# Mutating a nanobody against an Ambispora protein

The target was the protein 5141_t:CDS:1 from Ambispora, and the sequence used may represent one domain of it. Its site combined helices bearing aromatic, aliphatic and basic side chains with neighbouring strands and loops.

Target sequence: MTVLVKNTQRFLPIPKTLKRDLEKLLTLARFPDWDLGVHLAGNRYIRHLNNRYRNKAKPTDILSFPFTTVFSVFFFNALSPGILPHPETPDFRNLGDLVISVEYVKHWCKKHDQKFQKRLPVLCVHGICHLLGYDHETDVEWEEMKLREEEILDRFWAWKYN

The binder was a nanobody (VHH) of 116 residues, with the binding loops CDR1, CDR2 and CDR3.

Starting sequence: QVQLQESGGGLVQAGGSLRLSCAASGNIDIIDPMGWYRQAPGKEREFVAGIFMLSTWYADSVKGRFTISRDNAKNTVYLQMNSLKPEDTAVYYCAAANLITKEVYWGQGTQVTVSS

All structures and outcomes described here were computed, and none was measured by experiment. Residues are numbered sequentially along each chain, not by an antibody scheme. Each mutant was made from, and compared with, the best design so far, called the parent.

## 1. M34K+K102Y

The M34K+K102Y variant was predicted to bind about as tightly as the parent. In CDR1, lysine 34 only grazed target F74, as methionine had. In CDR3, tyrosine 102 kept the lysine's packing on target V73 and its backbone hydrogen bond to target N77. A backbone bond needs no particular side chain, which may explain the tolerance.

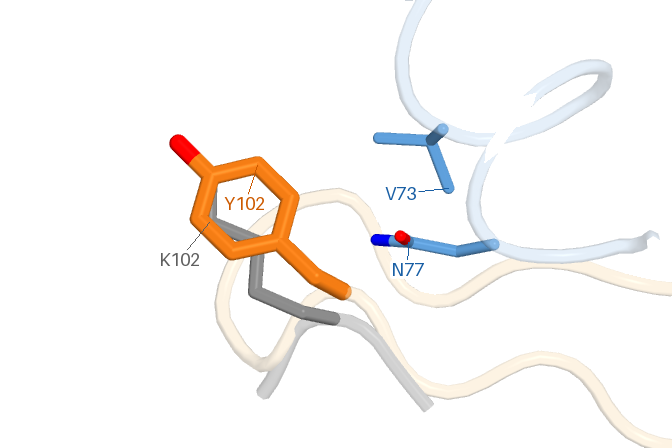
Binder K102Y beside target V73 and N77, with the old side chain in gray, the new one in orange and target residues in blue. Dashes in these pictures mark polar contacts in a single prediction; only those that persist from model to model count as bonds in the text.

## 2. Y58Q+L99D

Modelling of Y58Q+L99D suggested poorer binding. In CDR2, glutamine 58 lost the backbone hydrogen bond to target D91. In CDR3, leucine 99 had lain against target Y53, V70 and V73, whereas aspartate reached only Y53. A charge is probably costly on this nonpolar patch, although either mutation could have caused the decline.

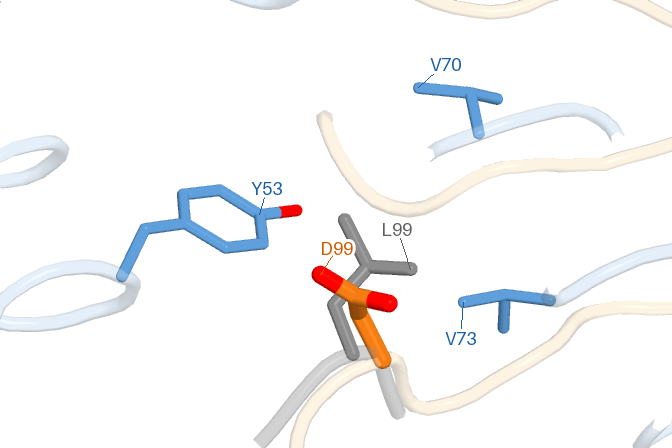
Binder L99D with target Y53, V70 and V73.

## 3. F52L

With F52L applied, predicted binding fell sharply. The CDR2 phenylalanine had packed against target F65 and V70, and leucine retained only V70. Binder D32 also lost its hydrogen bond to target Y53. Hydrophobicity alone was apparently insufficient where a broad ring had fitted.

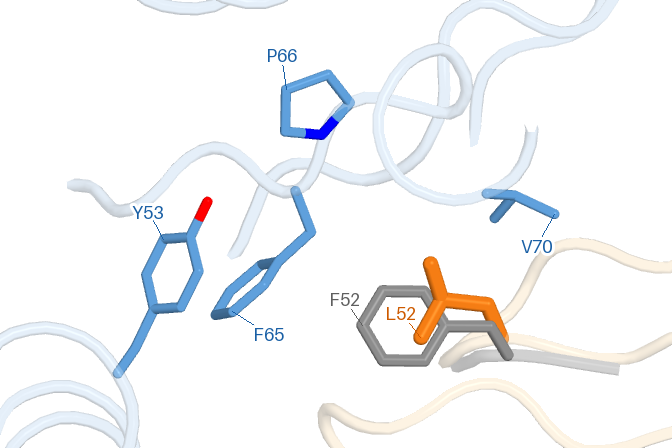
Binder F52L with target Y53, F65, P66 and V70.

## 4. A95F

For A95F, the computed result was parity with the parent. Both alanine and phenylalanine at this CDR3 position touched target F74. With the larger residue, binder F47 gained contact with F74 while binder Y37 and A97 lost it, so the bulk seemed merely to redistribute the packing.

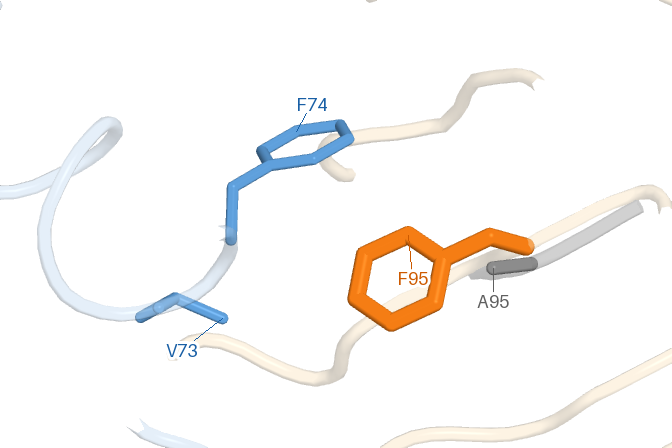
Binder A95F with target V73 and F74.

## 5. F52S

The F52S variant was predicted to bind far less tightly than the parent. Serine gave up target F65 and V70, instead touching target F67 and hydrogen bonding to target D97. The nanobody shifted, and its D29 left target H48 and R52. As with leucine, losing the ring that reached F65 was the likely cause.

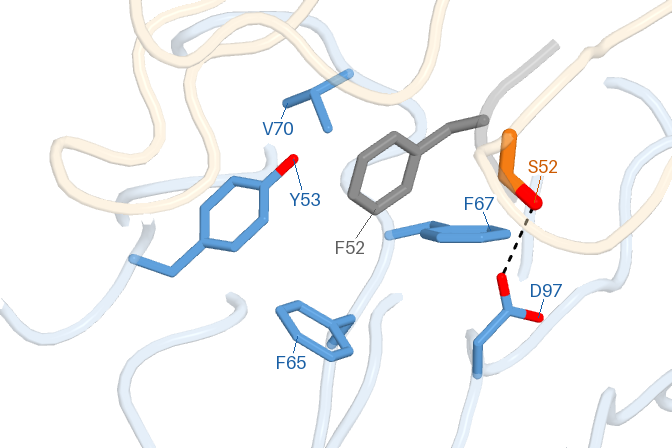
Binder F52S with target Y53, F65, F67, V70 and D97.

## 6. I30N+V104L

Modelling of I30N+V104L suggested better binding, and this mutant became the parent. Position 30 in CDR1 had no steady target contact before or after. In CDR3, valine 104 had rested on target N77 and A78, while the longer leucine reached target F74. An aromatic ring is plausibly a better partner for an aliphatic side chain, but the mutations were not tested separately.

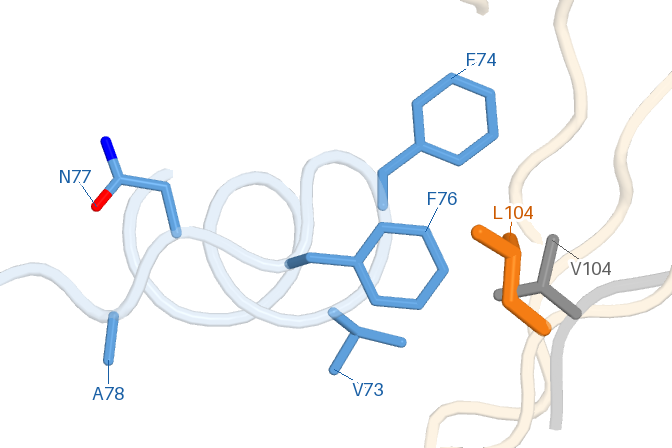
Binder V104L with target V73, F74, F76, N77 and A78.

## 7. I31V

When I31V was introduced, predicted binding stayed level, and the mutation was not kept. In CDR1, valine preserved the isoleucine's packing on target L49 and Y53, adding contact with target Y45 and a backbone hydrogen bond to Y53. These additions brought no evident benefit.

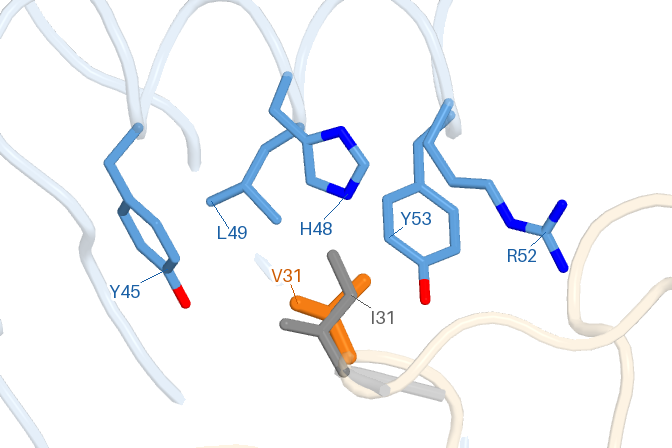
Binder I31V with target Y45, H48, L49, R52 and Y53.

## 8. K102R

For K102R, the prediction matched that for the parent. In this parent, the lysine only packed on target V73. Arginine did the same and added a hydrogen bond to target S72 and a backbone bond to target N77. Such bonds may gain little if they merely replace bonds to water.

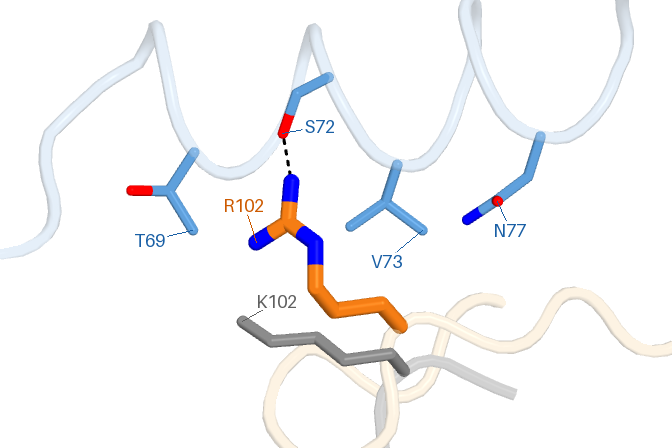
Binder K102R with target T69, S72, V73 and N77.

## 9. M34R

The M34R variant was predicted to bind more tightly and became the new parent. Arginine, like methionine, only brushed target F74. Elsewhere, binder I31 gained target H48 and binder F52 gained target Y53, while binder P33 left target V70 and binder K63 lost its salt bridge to target D91. The residue's own contacts did not explain the gain, and lysine here had brought none in mutant 1.

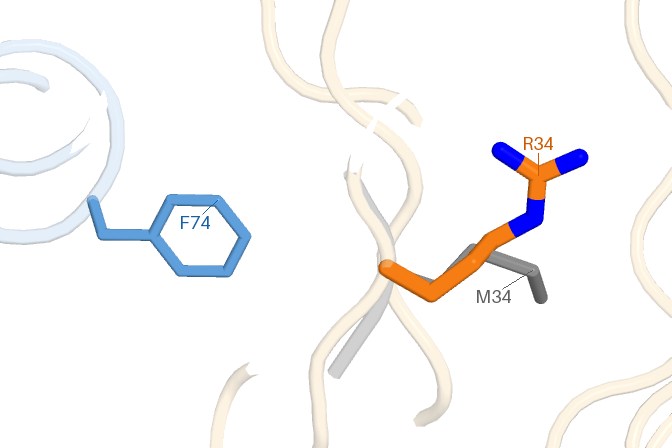
Binder M34R with target F74.

## 10. M53L

Modelling of M53L suggested improved binding, so it too was carried forward. The CDR2 methionine had touched target L49, F65, D97 and V99, whereas leucine kept only F65 and D97. The contacts alone did not account for the improvement, though a less flexible side chain may give up less freedom on binding.

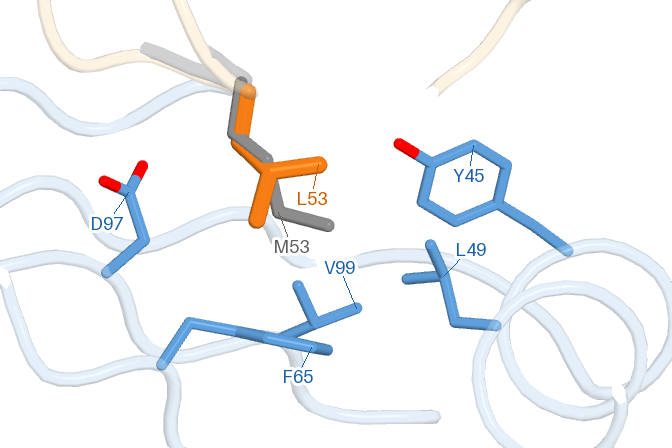
Binder M53L with target Y45, L49, F65, D97 and V99.

## 11. I31M+W57L

With I31M+W57L applied, predicted binding held steady. Methionine 31 kept target H48 and L49 but exchanged R52 and Y53 for Y45. In CDR2, tryptophan 57 had covered target F67, V70, F74 and F92. Leucine kept F67 and F92 and found target F71, F75 and D91. This largely aromatic patch seemed to accept another hydrophobic residue, at least in this combination.

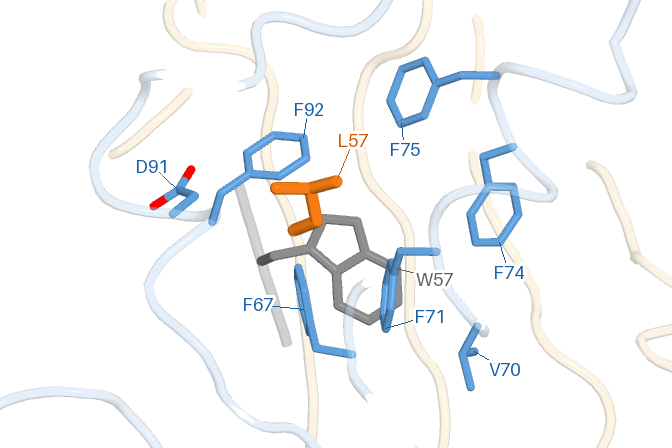
Binder W57L with target F67, V70, F71, F74, F75, D91 and F92.

## 12. I31V

For I31V, now made in the newer parent, the computed result was again parity. Valine lost the isoleucine's contact with target R52 but kept H48, L49 and Y53. The smaller side chain apparently covered enough of this helix.

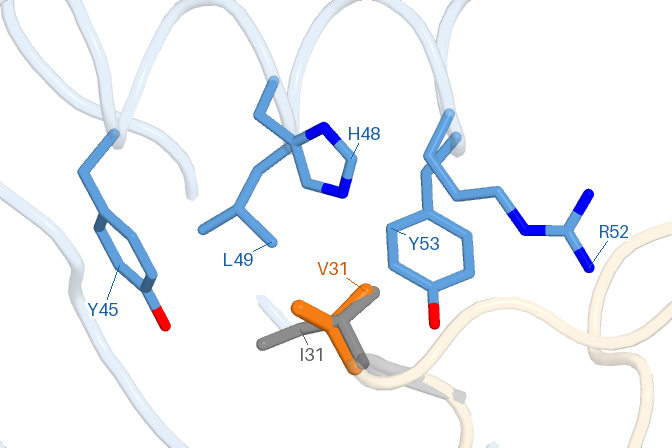
Binder I31V with target Y45, H48, L49, R52 and Y53.

## 13. D32R

The D32R variant was predicted to bind much more weakly than the parent. The CDR1 aspartate had formed a salt bridge with target R52 and a hydrogen bond with target Y53. Arginine lost these and placed a positive charge near R52, probably adding repulsion. A new salt bridge from binder D29 to R52 did not compensate.

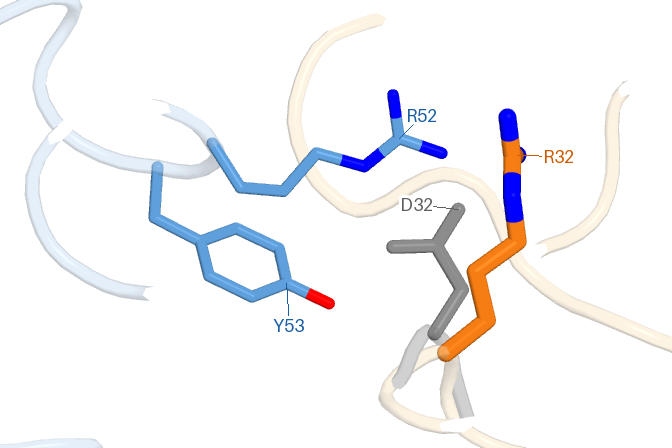
Binder D32R with target R52 and Y53.

## 14. D29N+W57S

Modelling of D29N+W57S suggested weaker binding. In CDR1, asparagine 29 still packed on target R52 but lacked the aspartate's hydrogen bond to target H48. Serine 57 touched target F67 and F71, giving up V70, F74 and F92. A small polar residue probably covered this patch less well than tryptophan or leucine, although the loss at position 29 may also have mattered.

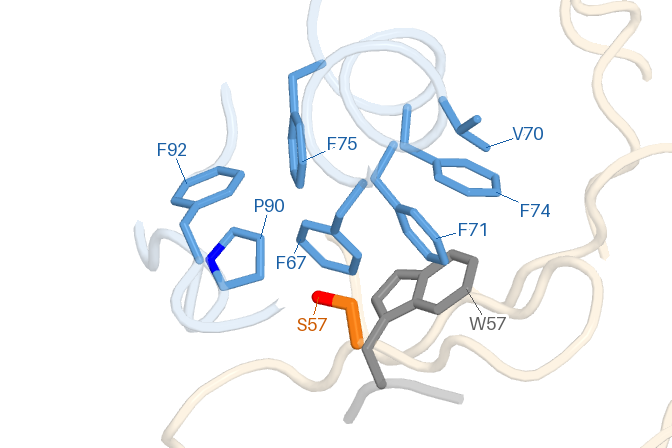
Binder W57S with target F67, V70, F71, F74, F75, P90 and F92.

## 15. T56I+E103L

When T56I+E103L was introduced, predicted binding was unchanged. In CDR2, isoleucine 56 lost the threonine's faint contact with target N94. In CDR3, glutamate 103 had packed on target L79, while leucine only skimmed target V73. Neither hydrophobic replacement found a firm partner, and the old contacts appeared dispensable.

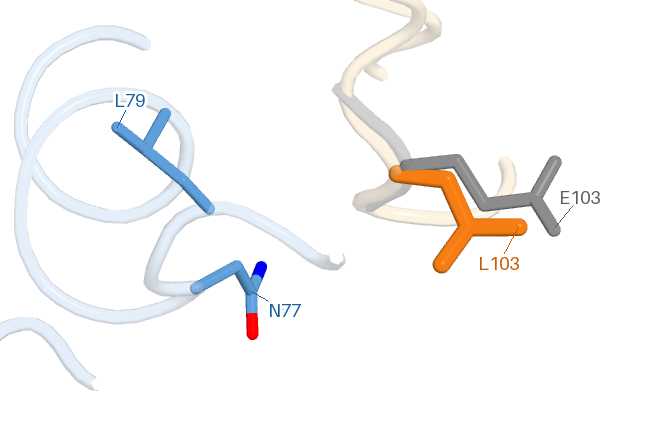
Binder E103L with target N77 and L79.

## 16. D32W

For D32W, the computed result was a loss relative to the parent. Tryptophan packed on target R52 but replaced neither the salt bridge nor the hydrogen bond to target Y53. The decline was smaller than with arginine, consistent with removing an attraction without introducing a like charge.

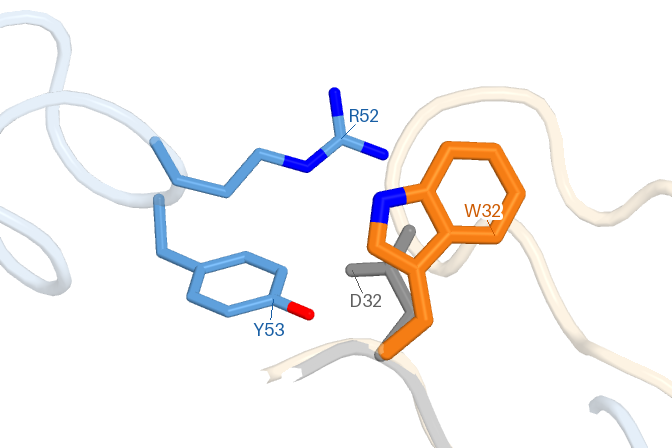
Binder D32W with target R52 and Y53.

## 17. D32G+A97L

The D32G+A97L variant was predicted to bind far more weakly than the parent. Glycine 32 lost the salt bridge to target R52 and scarcely reached target Y53. In CDR3, leucine 97 added target V73 to the alanine's contact with F74. The nanobody moved, and target R52 bonded to the CDR1 backbone instead. Losing the aspartate fitted the earlier declines, but a flexible glycine or a crowding leucine could also have contributed.

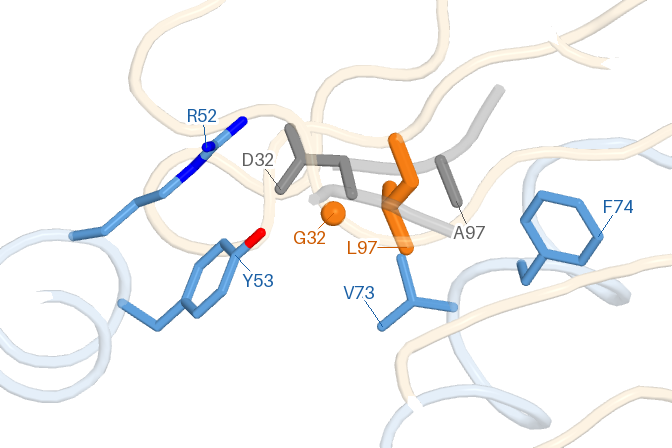
Binder A97L and D32G with target R52, Y53, V73 and F74.

## 18. T56N+L99I

Modelling of T56N+L99I suggested poorer binding. Asparagine 56 lost the faint contact with target N94. Isoleucine 99 kept target Y53 and V73 but exchanged V70 for T69. The same loss at position 56 had been tolerated in mutant 15, and aspartate 99 had also lost V70, so leucine's shape was the likelier explanation, though it was not isolated.

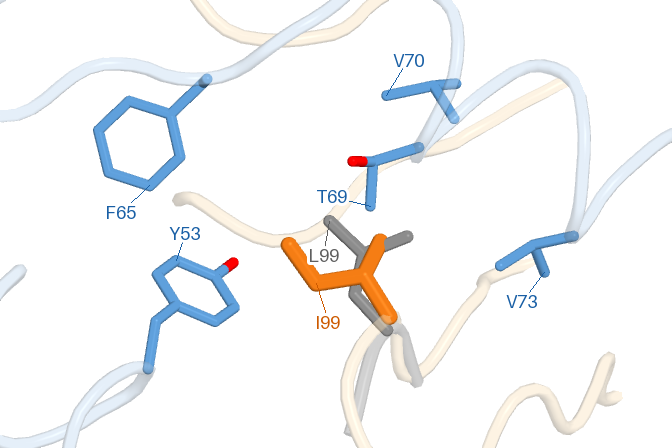
Binder L99I with target Y53, F65, T69, V70 and V73.

## The final design

The best design was mutant 10, carrying I30N+M34R+M53L+V104L. It was predicted to bind far better than the starting nanobody, with a confidently modelled interface in which binder L104 now lay against target V73.

Final sequence: QVQLQESGGGLVQAGGSLRLSCAASGNIDNIDPRGWYRQAPGKEREFVAGIFLLSTWYADSVKGRFTISRDNAKNTVYLQMNSLKPEDTAVYYCAAANLITKELYWGQGTQVTVSS

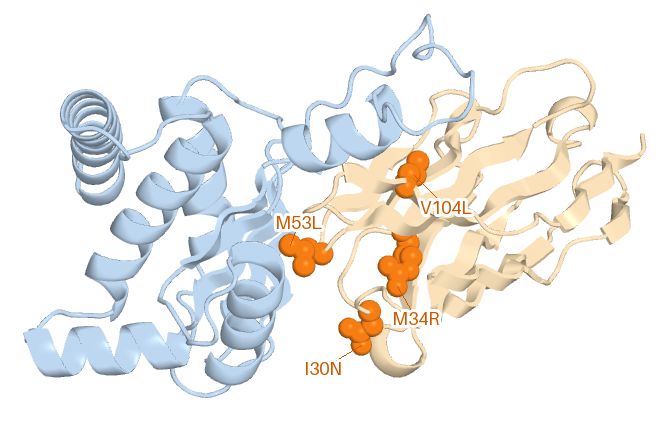
The final complex, with the target in pale blue, the binder in pale orange and the side chains that differ from the start as orange spheres.

## What the target wants from a binder

The predictions favored a hydrophobic interface anchored by a charge pair. The clearest preferences were for aspartate at binder position 32, meeting target R52 and Y53, and phenylalanine at binder position 52, against target F65 and V70. Less certainly, they favored leucine at binder 99 for target Y53, V70 and V73, and a sizeable hydrophobic residue at binder 57 for target F67 and F92. Binder L54 and S55 bonded to target D97, and framework Y37 and F47 packed on target F74, but these were never mutated.

Leucine at binder 53 and arginine at 34 each improved predicted binding, as did asparagine at 30 together with leucine at 104. Binder position 31 accepted several hydrophobic residues, and 102 several large ones.

The predictions argued against replacing the binder's D32, especially with a positive charge, and against shrinking its F52. Paired mutations also cautioned against a charge at binder 99 or a small polar residue at 57. Additional contacts alone were no reliable sign of better predicted binding.